Interviewer: The starting design is a 64-residue minibinder against the bacterial N-acyltransferase YncA.

Target sequence: MKLRQYQSKDCGGMSELFYDTVHTVNRRDYTEEQICAWADGHVDPDVWNRSFLEHFTVIAEDNGTLVGFGDMAKDGYLDRLYVHRDHQGKGIGRALCDCMEQWYREKGMAGDRDGSPHEVTSDTATSHRAMPHRVTTHASITARPFFEQRGYRVVKEQQVERSGQMLTNYVMVKDL

Starting binder: MKTKYVVAIVTDKDGNEVELIFYYDEDTLREALDLLRAFLEAYVRGGDVSKIKRVRIELREEDE

In silico complex, binder last:
Amino acid sequence: MKLRQYQSKDCGGMSELFYDTVHTVNRRDYTEEQICAWADGHVDPDVWNRSFLEHFTVIAEDNGTLVGFGDMAKDGYLDRLYVHRDHQGKGIGRALCDCMEQWYREKGMAGDRDGSPHEVTSDTATSHRAMPHRVTTHASITARPFFEQRGYRVVKEQQVERSGQMLTNYVMVKDL
Amino acid sequence: MKTKYVVAIVTDKDGNEVELIFYYDEDTLREALDLLRAFLEAYVRGGDVSKIKRVRIELREEDE
Repeated sequence: MKLRQYQSKDCGGMSELFYDTVHTVNRRDYTEEQICAWADGHVDPDVWNRSFLEHFTVIAEDNGTLVGFGDMAKDGYLDRLYVHRDHQGKGIGRALCDCMEQWYREKGMAGDRDGSPHEVTSDTATSHRAMPHRVTTHASITARPFFEQRGYRVVKEQQVERSGQMLTNYVMVKDL
Repeated sequence: MKTKYVVAIVTDKDGNEVELIFYYDEDTLREALDLLRAFLEAYVRGGDVSKIKRVRIELREEDE
């Protein structure tokens, strides 16, 4: 298995994986109408490519085949996490989340190390470096148990409207 | 055009391999190595260290 950073050429394959995963894996927790509203087959490739390039985006490959991906925004929002239906329960989701969470943790530490003048005050520098990093995600009904096992907690249940359908998800957080 | 990357190859005692891959260019190799170090630490911490047989770090180039 390979875990690698996103490249623009991956966008089409990721759109296909997203569609297939929603229409197979998430079907157990959502109606057909909700599934079709969620993944209607018409992803705008320019919008998705820009978001993946702006986010920290990780690809999982097995023997040259895209089997999962996830992306995290710079502010710690875990935006997407999808694993191929035939590769469920093999630790791919865990590995993707480990990468994204560690990237976000190190991002704050790396900035402090590179840019701070050494002699401001130790108390001020220590306080800024001690601030917690909070990851937030909007987890589907299907994904909620996975995130709970990773130490995320639900802070809000919400309904999202898409194409006349109401889909339940959960705002979940983890302090790194 | 050539794609340059650093890779950490983690082999367990059963012979399974995982590759952690970070792309770099002329000015970003140190940043890629810093990310690789951090991801190795997270991977090892999240797994069972006693099951790891070998860690290898390589620089690679591939034609596109």

How does the binder sit?

Designer: Every structure and outcome here is a computed prediction, untested by experiment. The binder's second strand pairs with the target's N-terminal strand, with binder Glu17, Glu19, Ile21 and Tyr23 making backbone hydrogen bonds along target Met1, Leu3 and Gln5. On the binder's first helix, Phe39 nestles among target Phe56, Cys99 and Trp103, while Arg37 forms a salt bridge with target Glu106.

Interviewer: Would p.Glu19Arg with p.Phe39Tyr make the binder better?

Designer: Probably not; it looks worse. Binder Glu19 normally lies against target Lys2, and Phe39 occupies a nonpolar patch. This mutant cannot be placed reliably. Charge repulsion or a buried hydroxyl could be responsible, but the two cannot be separated.

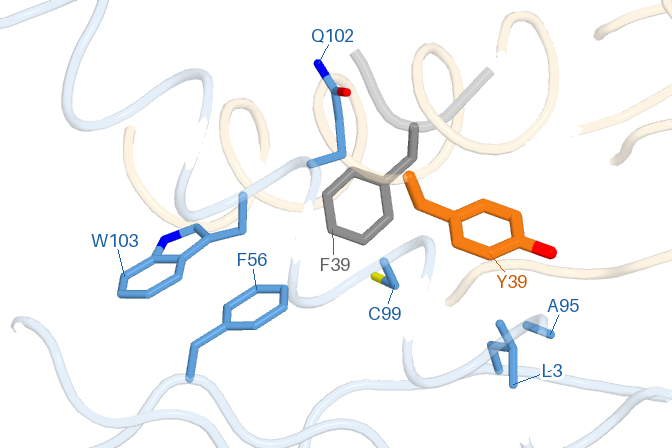
The p.Phe39Tyr site, with the old side chain gray, the new one orange, and target residues including Phe56, Cys99 and Trp103 blue. In every panel, a dashed line is a polar contact in that particular model; the discussion ignores those that don't recur across predictions.

Interviewer: What does p.Phe39His do to binding?

Designer: It is predicted to weaken binding, and leaves the binder's position uncertain. Histidine is smaller and more polar than phenylalanine, which probably suits target Phe56, Cys99 and Trp103 poorly.

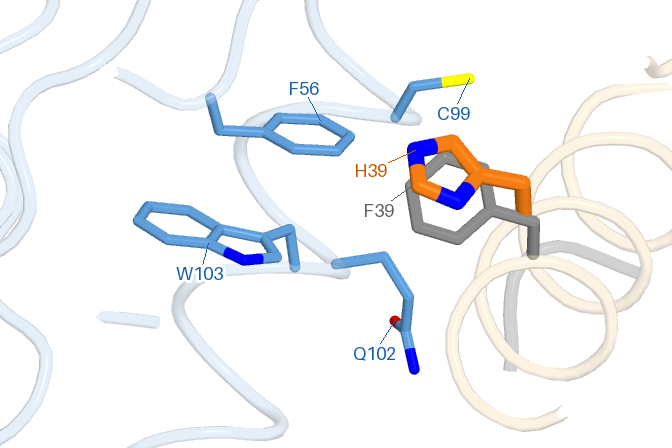
Binder p.Phe39His beside target Phe56, Cys99, Gln102 and Trp103.

Interviewer: Would p.Phe22Tyr with p.Ala42Leu hurt the binder's grip?

Designer: Yes, it should weaken binding. In the starting design, binder Phe22 touches target Gln5 and binder Ala42 touches target Gln102. Both mutations add bulk, but without a dependable arrangement, the contacts cannot show which matters.

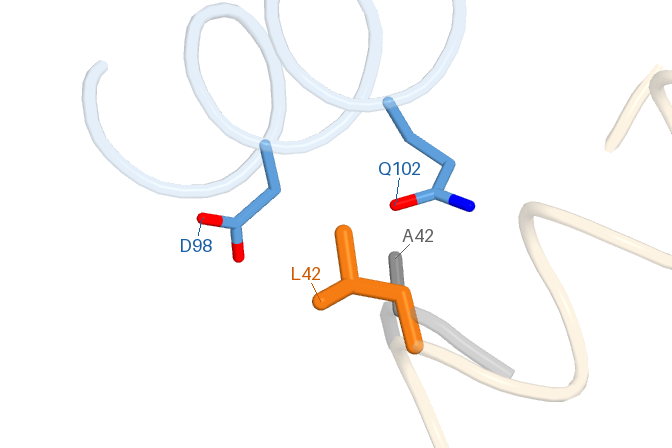
Binder p.Ala42Leu beside target Asp98 and Gln102.

Interviewer: Would p.Leu20Val with p.Phe22Tyr improve the binder?

Designer: Probably not; it looks worse and finds no convincing fit. Valine may reach target Leu3 less well than leucine does, though the new hydroxyl near target Gln5 could also contribute.

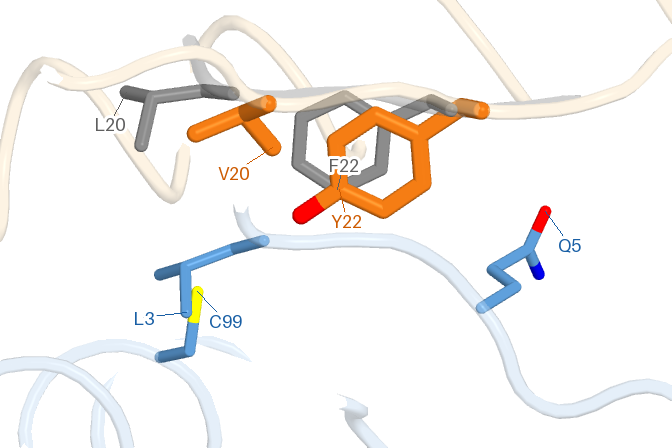
Binder p.Leu20Val and p.Phe22Tyr with target Leu3, Gln5 and Cys99.

Interviewer: What does p.Leu20Ser do to binding?

Designer: Predicted binding weakens, so the starting design remains the incumbent, the best so far. The mutant's placement is unclear, plausibly because small, polar serine cannot replace leucine's hydrophobic contact with target Leu3.

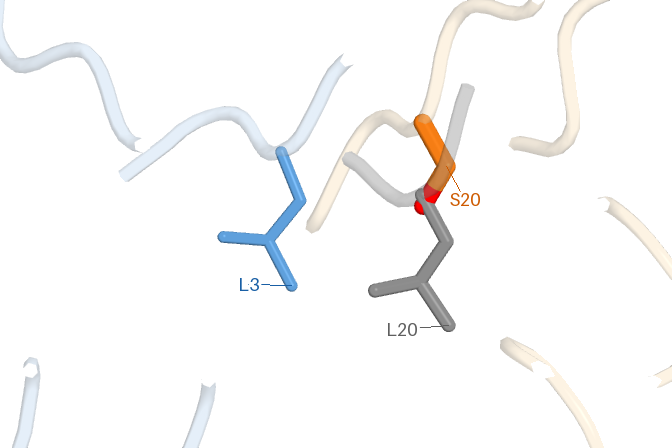
Binder p.Leu20Ser beside target Leu3.

Interviewer: Would p.Phe39Met hurt the binder's grip?

Designer: No, it should improve it greatly, and this mutant becomes the incumbent. Methionine keeps the contacts with target Phe56, Cys99 and Trp103 and adds Gln102, which binder Ala38 stops touching. Binder Ile21 gains a backbone hydrogen bond with target Gln5, and binder Phe22 reaches target Phe56. A flexible, nonpolar chain seems to fit better than a rigid ring, letting the strand settle.

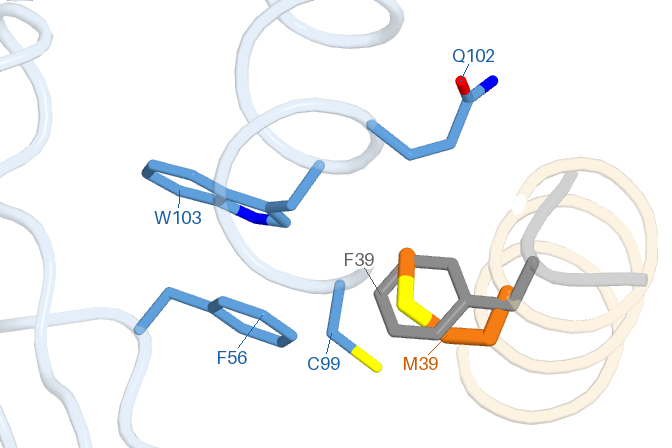
Binder p.Phe39Met among target Phe56, Cys99, Gln102 and Trp103.

Interviewer: With Met39 carried forward, would p.Tyr23Trp make the binder better?

Designer: Probably not; it looks far worse. The incumbent's Tyr23 rests against target Gln5 and Gln7 and hydrogen-bonds to Arg4 and Gln7. Tryptophan is bulkier and lacks the hydroxyl, which may explain why no reliable complex emerges.

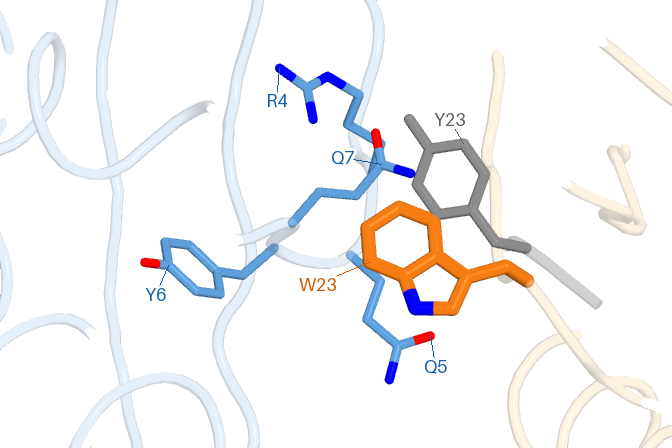
Binder p.Tyr23Trp with target Arg4, Gln5, Tyr6 and Gln7.

Interviewer: What do p.Val18Pro and p.Tyr23His together do to binding?

Designer: They sharply weaken predicted binding, leaving the docking uncertain. Binder Val18 touches target Met1, and proline could distort the strand there. Histidine may fall short of tyrosine's reach toward target Arg4 and Gln7. Either could account for the loss.

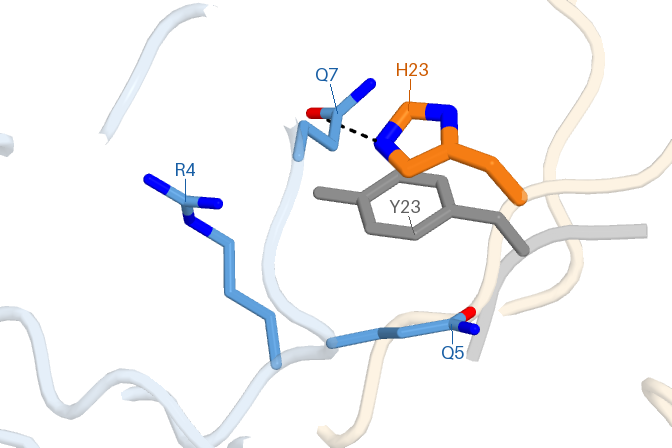
Binder p.Tyr23His with target Arg4, Gln5 and Gln7.

Interviewer: Would p.Arg37Tyr hurt the binder's grip?

Designer: Yes, it should weaken it severely. The salt bridge to target Glu106 disappears, and tyrosine finds no lasting partner. Binder Ala42 also leaves target Asp98. A new salt bridge between binder Glu19 and target Lys2 does not compensate, suggesting that the positive charge facing Glu106 matters.

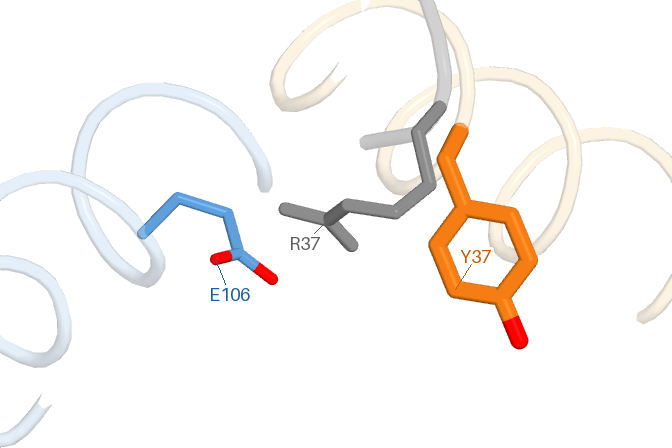
Binder p.Arg37Tyr beside target Glu106.

Interviewer: Would p.Ile21Leu with p.Arg45Met make the binder better?

Designer: Probably not; it looks worse. Leucine preserves the backbone pairing and the contacts with target Lys2 and Arg4. In the binder's loop, methionine removes a like charge near target Arg105 but gives up a hydrogen bond to target Gln102. Binder Met39 also loses target Phe56. Neither mutation can be blamed alone.

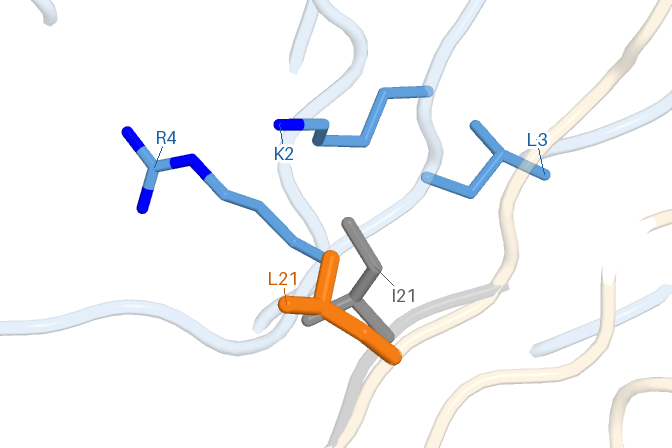
Binder p.Ile21Leu with target Lys2, Leu3 and Arg4.

Interviewer: What do p.Glu17Leu and p.Arg37Phe do to binding?

Designer: They are expected to weaken it. Binder residue 17 keeps its backbone bond to target Met1, but phenylalanine cannot bridge to target Glu106, and binder Met39 slips from target Gln102. The lost salt bridge is a plausible cause, although this pair does not isolate it.

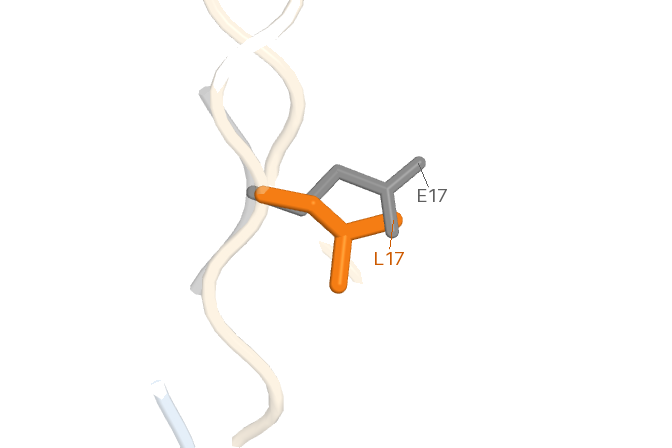
Binder p.Glu17Leu, with no target residue close enough to be drawn.

Interviewer: Would p.Tyr23Ser hurt the binder's grip?

Designer: Yes, predicted binding falls steeply, with no trustworthy placement. Serine has a hydroxyl too, so the contacts with target Arg4, Gln5 and Gln7 probably depend on tyrosine's ring and length.

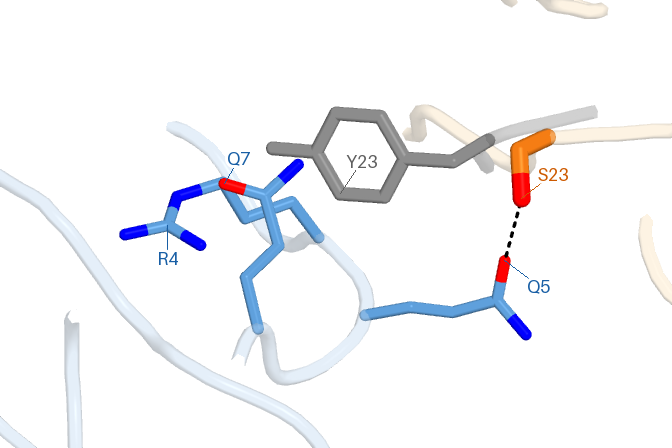
Binder p.Tyr23Ser with target Arg4, Gln5 and Gln7.

Interviewer: Would p.Ala38Ile with p.Gly47Arg make the binder better?

Designer: Probably, yes, by a wide margin, and both join the incumbent. Where alanine touches only target Glu106, isoleucine also reaches Gln102 and Trp103, which binder Met39 relinquishes. Binder Asp34 gains a salt bridge with target Lys107, and binder Glu41 meets target Gln102. In the binder's loop, Gly47 grazes target Arg94, whereas Arg47 has no consistent partner. Fuller helix packing is the likelier explanation, but neither mutation appears alone.

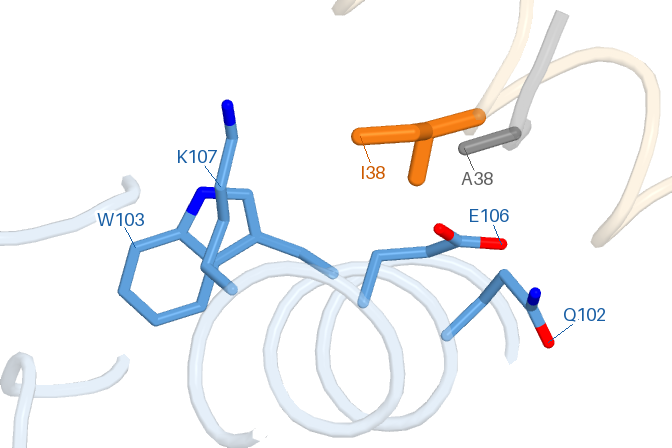
Binder p.Ala38Ile with target Gln102, Trp103, Glu106 and Lys107.

Interviewer: What does p.Ile21Val do to binding?

Designer: Nothing notable; predicted binding holds steady, and the incumbent keeps Ile21. Valine, also beta-branched and suited to strands, retains the backbone bonds and the contacts with target Lys2 and Arg4. Binder Phe22 and Ile38 lose target Phe56 and Trp103, respectively, at no evident cost.

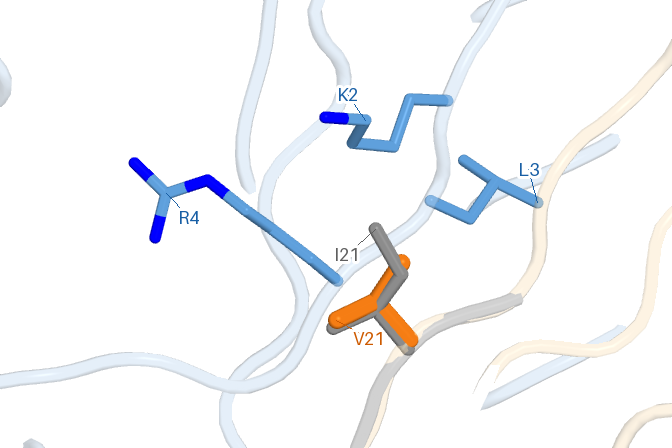
Binder p.Ile21Val with target Lys2, Leu3 and Arg4.

Interviewer: Would p.Phe22Tyr with p.Tyr23Ala hurt the binder's grip?

Designer: Yes, it should weaken it greatly. Binder Ala23 keeps the backbone bond to target Gln5 but loses the ring's packing and the hydrogen bond to target Gln7. Binder Tyr22 touches Gln5 but not target Phe56. Binder Glu17 also unpairs from target Met1, and a new salt bridge from binder Glu19 to target Lys2 apparently cannot offset these losses.

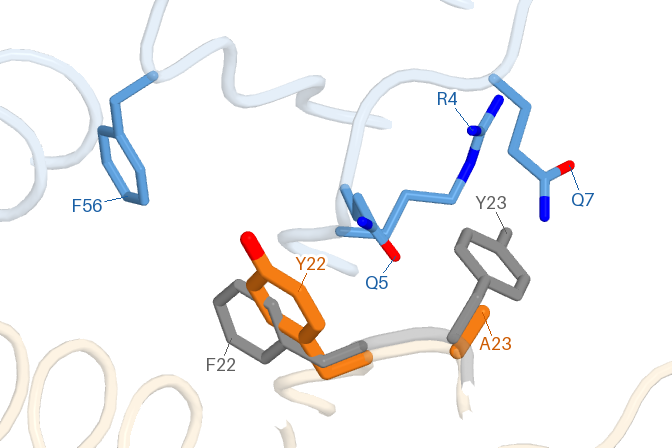
Binder p.Phe22Tyr and p.Tyr23Ala with target Arg4, Gln5, Gln7 and Phe56.

Interviewer: Would p.Glu19Gln with p.Tyr23Gln improve the binder?

Designer: Probably not; it looks far worse. Binder Gln19 keeps glutamate's contacts. Binder Gln23 still hydrogen-bonds to target Gln7 but loses tyrosine's packing and the backbone bond to target Gln5. Binder Glu17 and Phe22 also release target Met1 and Phe56. The missing ring is the likelier cause, though the charge change at 19 may contribute.

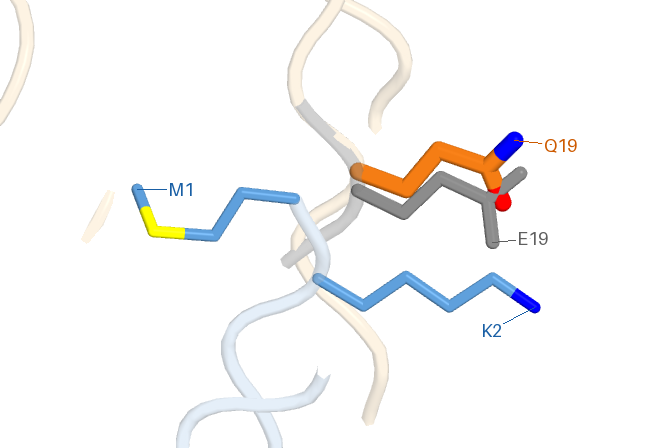
Binder p.Glu19Gln beside target Met1 and Lys2.

Interviewer: What do p.Leu20Phe and p.Glu41Arg do to binding?

Designer: They strengthen predicted binding, and both enter the incumbent. Phenylalanine keeps target Leu3 and extends to Cys99. Arginine still touches target Gln102, and now lies against target Glu106, replacing a like-charge encounter with a salt bridge. Binder Ala42 loses target Asp98. Both mutations look helpful, but their shares are unknown.

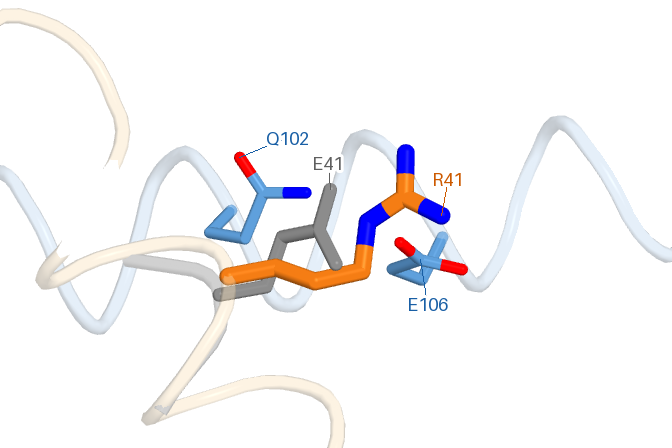
Binder p.Glu41Arg beside target Gln102 and Glu106.

Interviewer: Which design ranks best overall?

Designer: The one carrying p.Leu20Phe, p.Ala38Ile, p.Phe39Met, p.Glu41Arg and p.Gly47Arg. It is predicted to bind far better than the start, with a confidently modelled interface.

Its sequence: MKTKYVVAIVTDKDGNEVEFIFYYDEDTLREALDLLRIMLRAYVRGRDVSKIKRVRIELREEDE

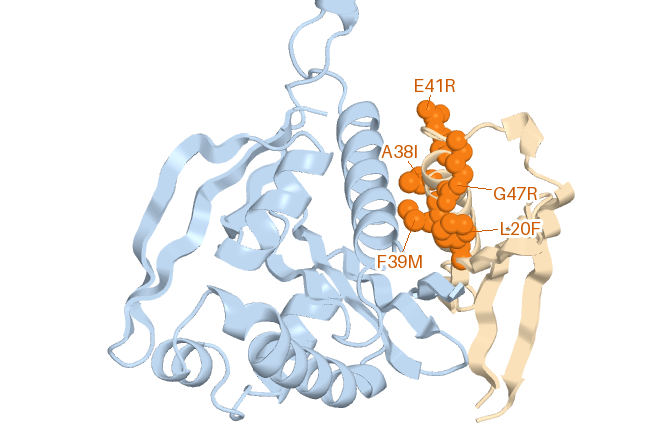
The final complex, with the target pale blue, the binder pale orange, and side chains that differ from the start as orange spheres.

Interviewer: What does this target want from a binder?

Designer: The predictions favor a strand, binder residues 17 to 23, paired with the target's N-terminal strand. Tyrosine at 23 offers both packing and hydrogen bonding, and isoleucine or valine serves at 21. The best design has phenylalanines at 20 and 22, reaching target Cys99 and Phe56.

On the binder's helix, they favor flexible, nonpolar methionine at 39 and arginine at 37, facing target Glu106. Isoleucine at 38 and arginine at 41 also look suitable, though that evidence comes from paired mutations. They argue against serine at 20, the aromatic rings tried at 37 and 39, and replacing Tyr23.